Client: The target is bacterial L-2-amino-thiazoline-4-carboxylic acid hydrolase: MKLSDKETLEYFHRSYTAVDGLWFVKVEEKYGFDTALDIDKKVWEVMPKIQSRFLKNKLKLDNGIKALIECFKVKLKLDSFKFKTEKLNEHKIKIIIHSCPWHNIMIKSGRIDLSKKVGSTICNTEYMIWAKEFGDNITFKLEKQICKGQGPCIIIFEEISKSRA

The starting minibinder is: GAAERLRRFADEFRRLARNGSVDELAAAFERFLDVLDELFERADDEEELEELYAANAQVTQLFQKLKARLMAREARRGGGHHHHHHHHH

Structure prediction before any mutation:
């Protein structure tokens, strides 16, 4: 009996999110919440580099905001985020996330307060690194977060012209 | 409207918390997430979107409370041994 491609993707997505969550919990149990959060932040300072470089290679993309957005959309889709994109102009894109799998996992496990604390730290770190991987002239802004009860996650990526800088 | 559709899940969650299992309640939450995603994809009106976010927050909070309560009740039944009630001794 074979799994479909969709079922195979689900297996690996569930496996890697479970490994990340279990590491957090096991570190927290032994060393406390602050230590677990600090270590998890360090993990997510590296994960965007791994993910973005893989996707740039597979999609045959270079740097710049267009490449960032193409890779980031694929990452969100593979991670089962539900989102919309809005092109504000040729150098500025808004991403609206209305369903976050990490937040949903926390809800299902009864840890919504944890999602608020962890999401504040991790998402700012993660998205900053995503932007940097595609150019030093790309900024990010996290205007709203689901895990803070502010509505959808709203991410703004903006490419600043080097001649302007 | 669309926010009311989400809020109807609150009644289903309450019913399952009384008369269902933890697994049934979890399955209902997955259906809630599917409906939520559909409604967000269709919504274009800022007022409707705000109502959807508010409903989502309210219904999700209720789900967490009900799940915790149902899990505790199931643990008491399974772990209580009803050494006063089932009495398999």
């Amino acid at each position: 009996m074979k799994l479909s491609d969709k079922e195979t993707l689900e297996y690996f997505h569930r496996s890697y999110t479970a490994v990340d969550g279990l590491w957090f919990v096991k570190v927290e149990e032994k060393y406390g919440f602050d230590t677990a959060l600090d270590i998890d932040k360090k993990v997510w300072e590296v994960m965007p580099k791994i993910q973005s470089r893989f996707l740039k290679n597979k999609l045959k993309l270079d740097n710049g905001i267009k490449a960032l957005i193409e890779c980031f959309k694929v990452k969100l889709k593979l991670d089962s985020f539900k989102f919309k994109t809005e092109k504000l102009n040729e150098h500025k894109i808004k991403i609206i996330i209305h369903s976050c799998p990490w937040h949903n996992i926390m809800i299902k496990s009864g840890r919504i307060d944890l999602s608020k604390k962890v999401g504040s730290t991790i998402c700012n770190t993660e998205y900053m690194i995503w932007a940097k991987e595609f150019g030093d002239n790309i900024t990010f802004k996290l205007e709203k977060q689901i895990c803070k009860g502010q509505g959808p996650c709203i991410i703004i990526f903006e490419e600043i012209s080097k001649s302007r800088a | 409207g669309a926010a009311e559709r989400l809020r109807r899940f609150a009644d289903e969650f309450r019913r399952l918390a009384r008369n269902g299992s933890v697994d049934e309640l979890a399955a209902a939450f997955e259906r809630f997430l599917d409906v939520l995603d559909e409604l967000f994809e269709r919504a274009d009106d800022e007022e409707e979107l705000e109502e959807l976010y508010a409903a989502n927050a309210q219904v999700t909070q209720l789900f967490q409370k009900l799940k915790a309560r149902l899990m505790a009740r199931e643990a008491r039944r399974g772990g209580g041994h009803h050494h006063h009630h089932h009495h398999h001794h």

Consultant: Every structure and binding outcome here is a computed prediction, not a measurement.

Client: Is Phe40Val + Ala43Glu neutral as far as predicted binding goes?

Consultant: No, it's predicted to be beneficial, and this mutant becomes the reference. The starting design has no reliable pose. Now the binder's Val40, on helix 2, rests against target Lys84 and His98, and both it and Glu43, in the following loop, make backbone hydrogen bonds to Lys84. The smaller valine may let the helix approach closely, but neither change is tested alone.

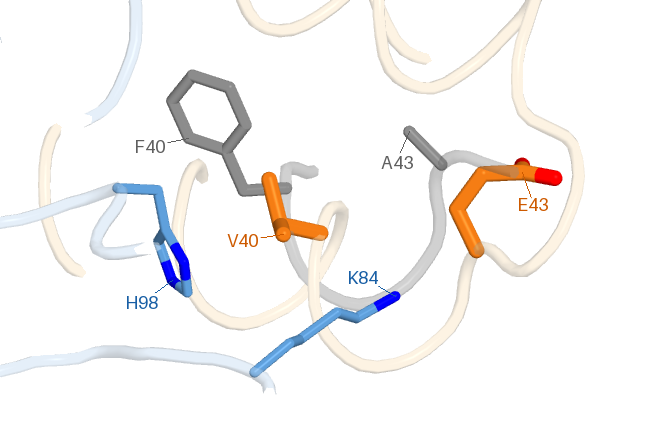
Phe40Val + Ala43Glu beside target Lys84 and His98, with old side chains gray, new ones orange and target residues blue. Dashes in these pictures mark polar contacts in a single prediction; the text goes by what most predictions agree on, which may be fewer bonds.

Client: Does Leu33Gln make the modelled binder stickier?

Consultant: No, it's predicted to be less sticky. On helix 2, leucine's packing against target Asn104 becomes a hydrogen bond, and the pose moves. Binder Tyr53 gains target Ile96 and His98, but binder Phe29 and Glu30 leave target Lys108, and binder Thr60 leaves target Ile107. Those losses seem to outweigh the gains.

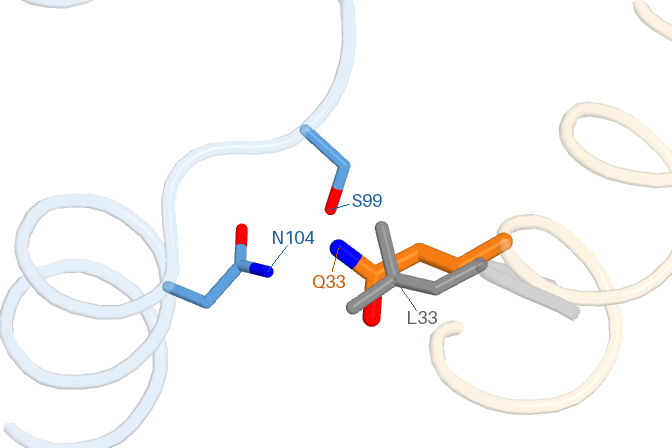
Leu33Gln beside target Ser99 and Asn104.

Client: Up, down, or flat: predicted binding after Gln61Arg?

Consultant: Flat, so the reference stands. Neither side chain at this helix 3 position keeps a steady contact with the target, which probably leaves the added charge little to do.

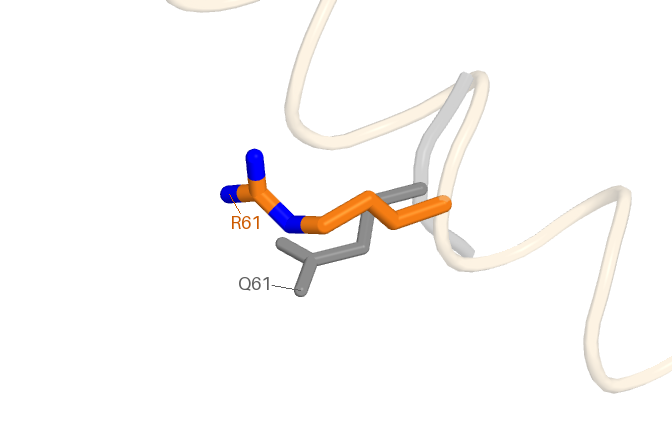
Gln61Arg, with no target residue near enough to draw.

Client: In which direction does Glu30Trp + His86Lys push predicted binding?

Consultant: Sharply downward, with no dependable pose left. In the reference, binder Glu30 forms a salt bridge with target Lys108, and His86, in the binder's histidine tail, touches target Ile105. Tryptophan cannot replace that charge pair, a plausible cause, though the tail change may contribute.

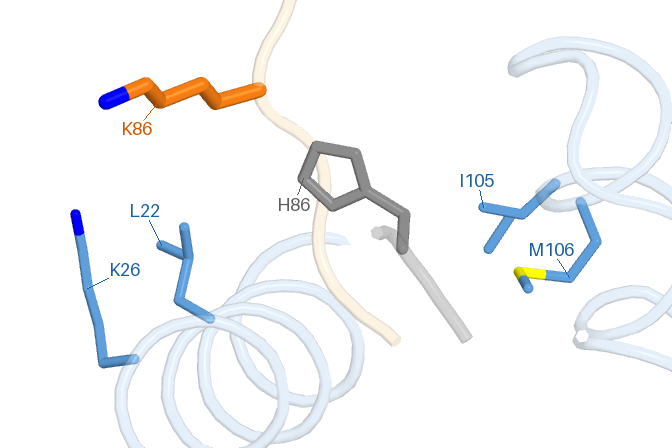
His86Lys overlaid on the reference pose, near target Leu22, Lys26, Ile105 and Met106.

Client: Is Leu33Phe + Glu43Leu neutral for binding?

Consultant: No, it's predicted to be highly detrimental. The binder has no clear placement, where before its Leu33 met target Asn104 and its Glu43 bonded to target Lys84. That bond involves backbone, so it doesn't obviously require glutamate. The phenylalanine ring may fit poorly, but the two effects can't be separated.

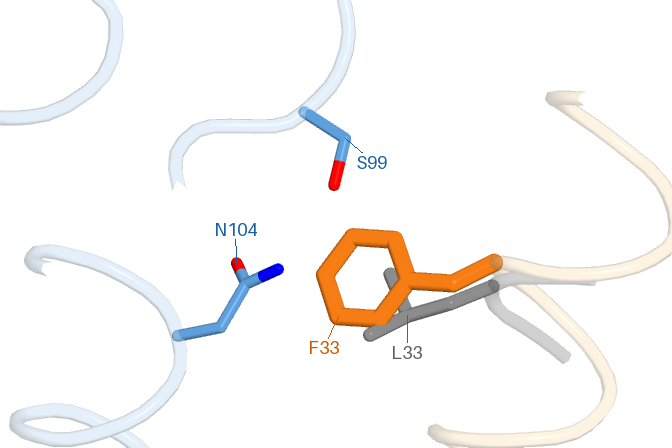
Leu33Phe beside target Ser99 and Asn104.

Client: Does Leu33Thr + His89Gly make the binder stickier?

Consultant: No, far less sticky in the prediction, with no trustworthy pose. Besides giving up leucine's fit against target Asn104, it removes the tail histidine that lies against target Phe81 and Trp102 and hydrogen-bonds to target Glu126. Either loss could matter.

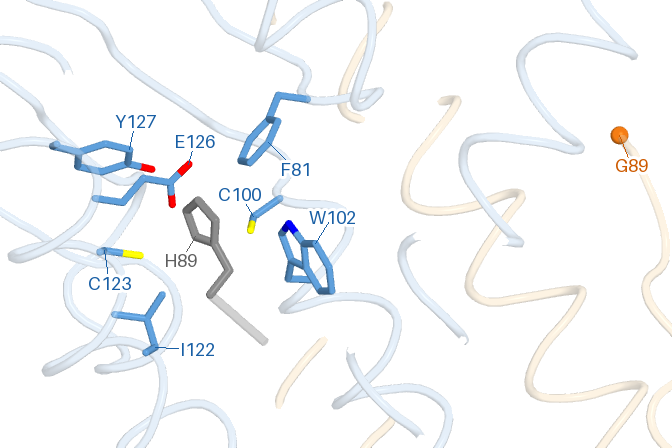
His89Gly overlaid on the reference pose, near target Phe81, Trp102 and Glu126.

Client: Up, down, or flat: expected binding after Leu36Glu + Asp37Ala?

Consultant: Down. On helix 2, Leu36 only grazes target His98, while Asp37 hydrogen-bonds to it. In the mutant, Glu36 takes over that bond and Ala37 still touches target Lys82, but the pose shifts and binder Lys67 leaves target Lys108. Moving the acid one position along appears to be a poor trade.

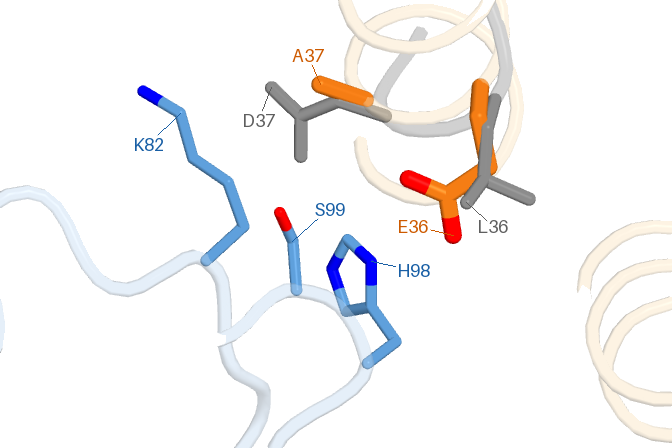
Leu36Glu + Asp37Ala beside target Lys82, His98 and Ser99.

Client: Which way does Gln64Phe + His87Val push computed binding?

Consultant: Downward, and the pose becomes uncertain. In the reference, Gln64 on binder helix 3 leans on target Ile112, and the tail's His87 on target Val118. Greasier side chains might seem suited to such partners, so the contacts don't explain this result.

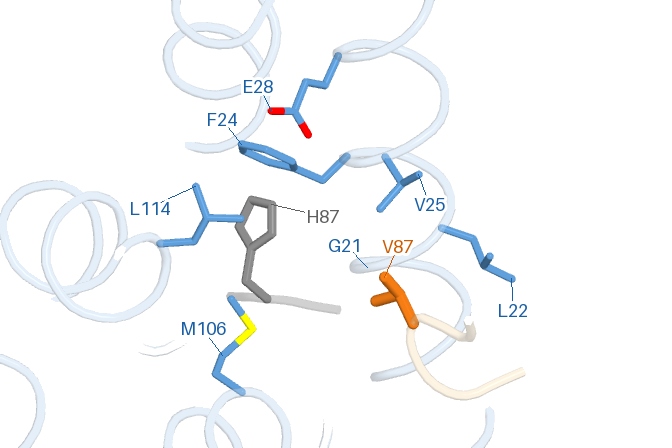
His87Val overlaid on the reference pose, near target Leu22, Val25, Met106 and Leu114.

Client: Is Ala57Leu a neutral change for binding?

Consultant: Yes, it's predicted to be neutral, and it isn't kept. Alanine has no steady contact, whereas leucine reaches from helix 3 to target Gly149. The pose shifts and binder His89 leaves target Trp102, perhaps cancelling a small gain.

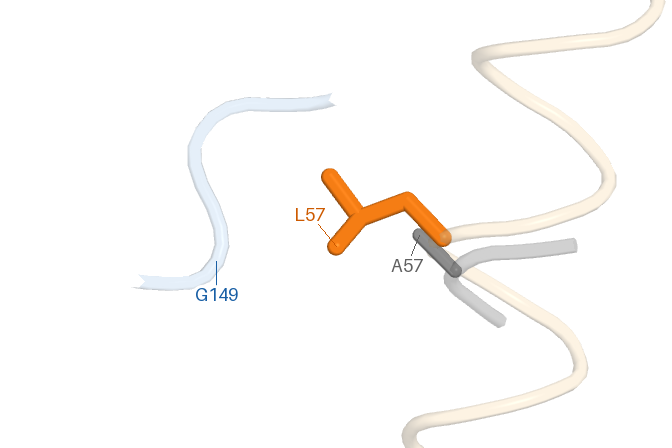
Ala57Leu beside target Gly149.

Client: Does Leu33Val + Gln64Phe make the binder stickier?

Consultant: No, it's expected to be much less sticky. No convincing pose remains to preserve the old contacts with target Asn104 and Ile112. Valine is less comfortable in a helix than leucine, and both mutants carrying Phe64 lose their placement, but neither change is isolated.

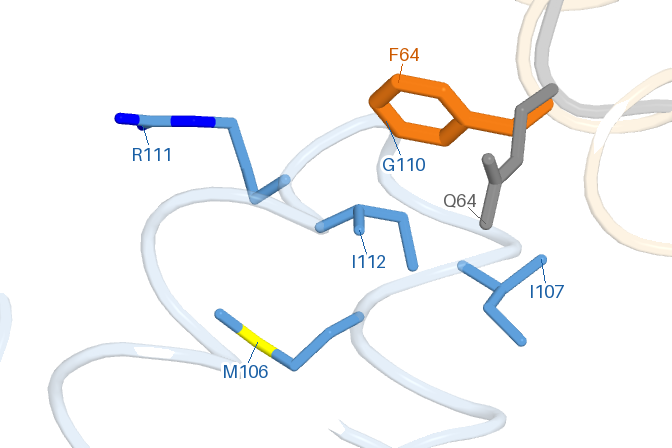
Gln64Phe overlaid on the reference pose, near target Ile107, Gly110 and Ile112.

Client: Up, down, or flat: modelled binding after His85Phe + His87Phe?

Consultant: Flat. As the pose moves, binder position 85 trades target Val25 and Arg111, including a hydrogen bond, for target Leu22 and Lys26. Position 87 leaves target Val118 and just brushes target Ser109. The tail seems able to swap partners at little cost.

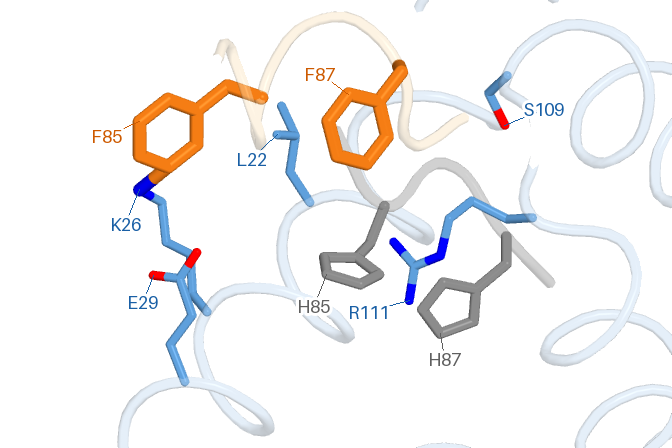
His85Phe + His87Phe near target Leu22, Lys26, Ser109 and Arg111, with the old binder overlaid on the new pose.

Client: In which direction does Leu33Asp + Glu41Gln push predicted binding?

Consultant: Strongly upward, and this becomes the reference. Where leucine touched target Asn104, Asp33 makes a salt bridge with target Lys82 and a hydrogen bond to target Ser99. Binder Glu41 hardly reached target Lys84, but Gln41 hydrogen-bonds to the backbone of target Phe83. In the shifted pose, binder Asp34 also pairs with Lys82, while binder His89 leaves target Trp102. Acids gathering around a lysine and an amide meeting backbone both plausibly help, though I can't divide the credit.

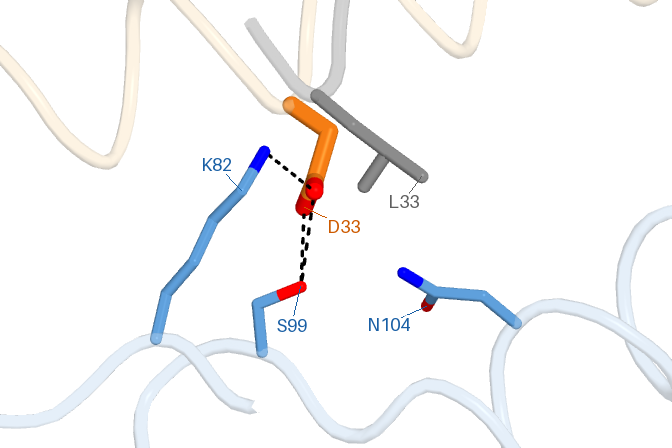
Leu33Asp beside target Lys82, Ser99 and Asn104.

Client: Is Asp33Leu + Val40Leu neutral as far as binding goes?

Consultant: No, it's predicted to be severely detrimental, leaving no reliable pose. Leucine cannot make Asp33's bonds to target Lys82 and Ser99, and a larger residue at binder position 40 may crowd target Lys84 and His98. The earlier reference held a pose with Leu33, so that reversal may not be the whole story.

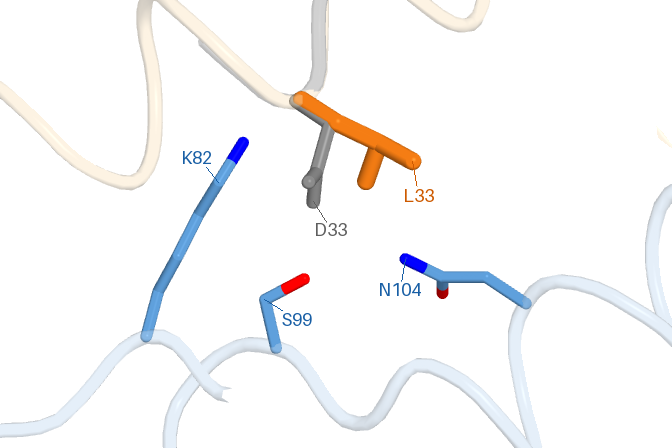
Asp33Leu overlaid on the reference pose, near target Lys82, Ser99 and Asn104.

Client: Does Gln41Glu + Gln64Ala make the binder stickier?

Consultant: No, less sticky by prediction. Binder Glu41 loses the bond to the target's Phe83 backbone and only skims Lys84. Binder Ala64 still touches target Ile112, and the tail's His89 picks up target Ala18. The lost bond is the likelier cause, since glutamine can donate a hydrogen bond and charged glutamate cannot, but shrinking position 64 may also count.

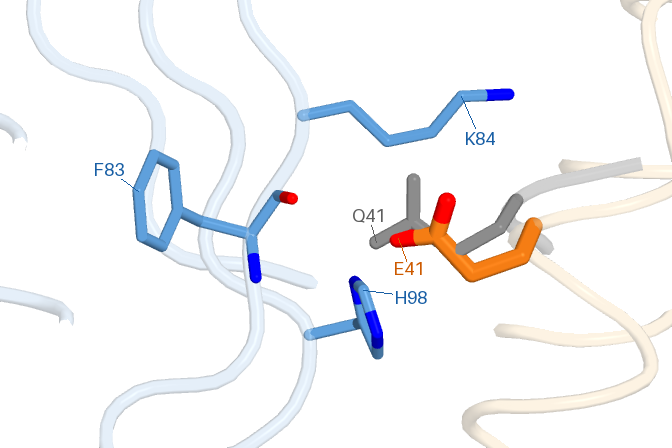
Gln41Glu beside target Phe83, Lys84 and His98.

Client: Up, down, or flat: predicted binding after His87Phe alone?

Consultant: Flat, so it isn't carried forward. The histidine has no stable partner in this reference, while phenylalanine nestles among target Gly21, Val25, Met106 and Leu114. That looks favorable, yet contacts made by a presumably flexible tail may be worth little.

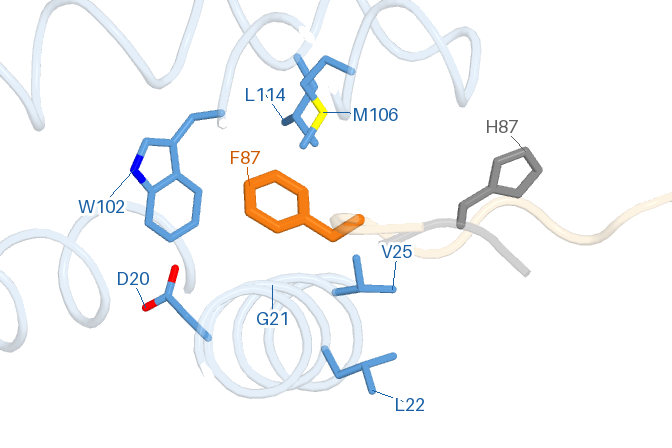
His87Phe near target Gly21, Val25, Met106 and Leu114, with the old binder overlaid on the new pose.

Client: Which way does Lys67Ile push expected binding?

Consultant: Upward, making this the reference. On helix 3, the lysine lies against target Lys108 and hydrogen-bonds to its backbone. Isoleucine gives up the bond but keeps the packing, and probably benefits from removing a positive charge next to another. As the pose adjusts, binder Ala26, Gln64 and Met71 gain target Lys108, Ile107 and Ser109 respectively, while binder Thr60 leaves Ile107.

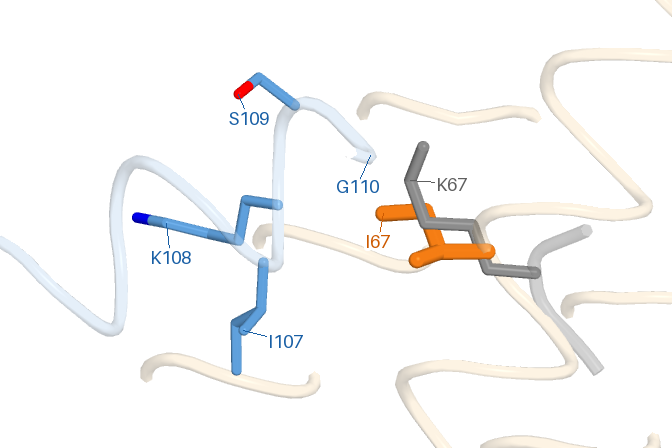
Lys67Ile beside target Ile107, Lys108, Ser109 and Gly110.

Client: Is Ala26Lys + His87Phe neutral for binding?

Consultant: Yes, neutral in the prediction. Binder position 26 touches target Lys108 as either alanine or lysine, although binder Ile67 loses its contact there. Position 87 has no lasting partner before or after, and the reference stays.

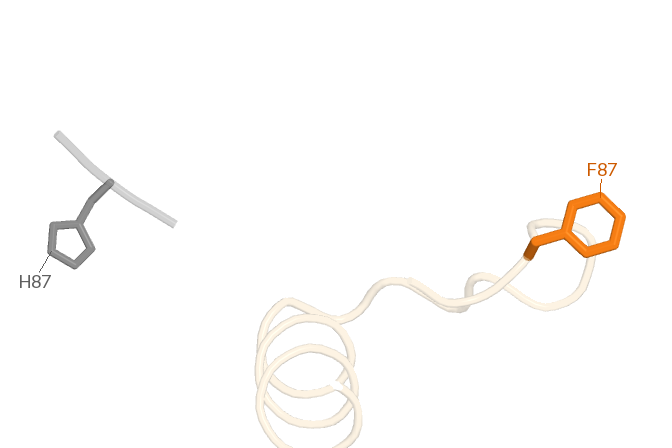
His87Phe, with the old binder overlaid on the new pose and no target residue near enough to draw.

Client: Does His86Phe + His87Phe make the binder stickier?

Consultant: No, it's predicted to be about equally sticky. Neither histidine holds a steady contact. In a shifted pose, binder Phe86 meets target Gly21, Val25, Met106, Arg111 and Leu114, with a backbone hydrogen bond to Ser109. Binder Phe87 meets target Thr17, Ala18, Gly21 and Ile105. Again, extra tail contacts bring no clear benefit.

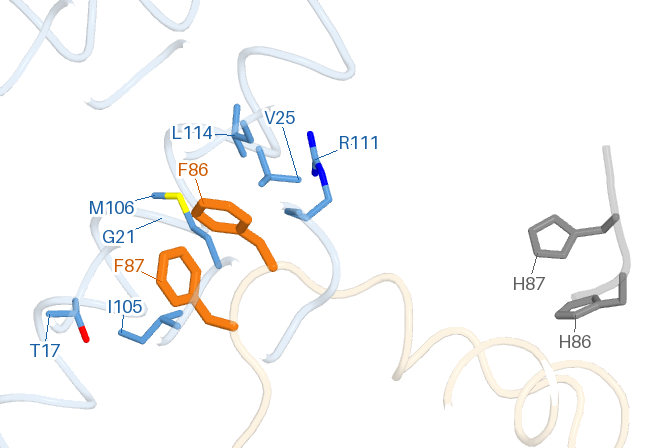
His86Phe + His87Phe near target Thr17, Gly21, Val25, Ile105 and Met106, with the old binder overlaid on the new pose.

Client: Which design comes out best overall?

Consultant: The one carrying Leu33Asp + Phe40Val + Glu41Gln + Ala43Glu + Lys67Ile. It is predicted to bind far better than the start, with a confidently modelled interface: GAAERLRRFADEFRRLARNGSVDELAAAFERFDDVLDELVQREDDEEELEELYAANAQVTQLFQKLIARLMAREARRGGGHHHHHHHHH

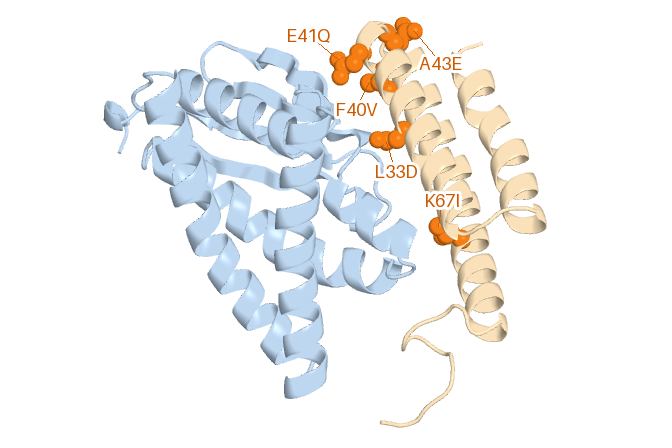
The final complex, with the target pale blue, the binder pale orange and side chains that differ from the start as orange spheres.

Client: So what does this target want from a binder?

Consultant: The predictions favor a helix 2 with aspartates at 33, 34 and 37 around target Lys82, Ser99 and His98, and glutamate at 30 facing target Lys108. At that helix's end, they favor compact Val40, an amide at 41 and Glu43 in the loop, making backbone hydrogen bonds along the target strand at Phe83 and Lys84. Much of this rests on paired changes.

On helix 3, they favor nonpolar isoleucine over lysine at 67, against target Lys108. Binder Phe63, Gln64 and Met71 cover the target's Ile107 to Ile112 stretch, and binder Tyr53 sits on target Ile96, His98 and Pro152.

The predictions argue against removing the acids at binder positions 30, 33 or 37, or restoring one at 41, and more tentatively against bulkier residues at 40 or 64. Adding phenylalanines to the tail brings no predicted gain, however well they appear to pack.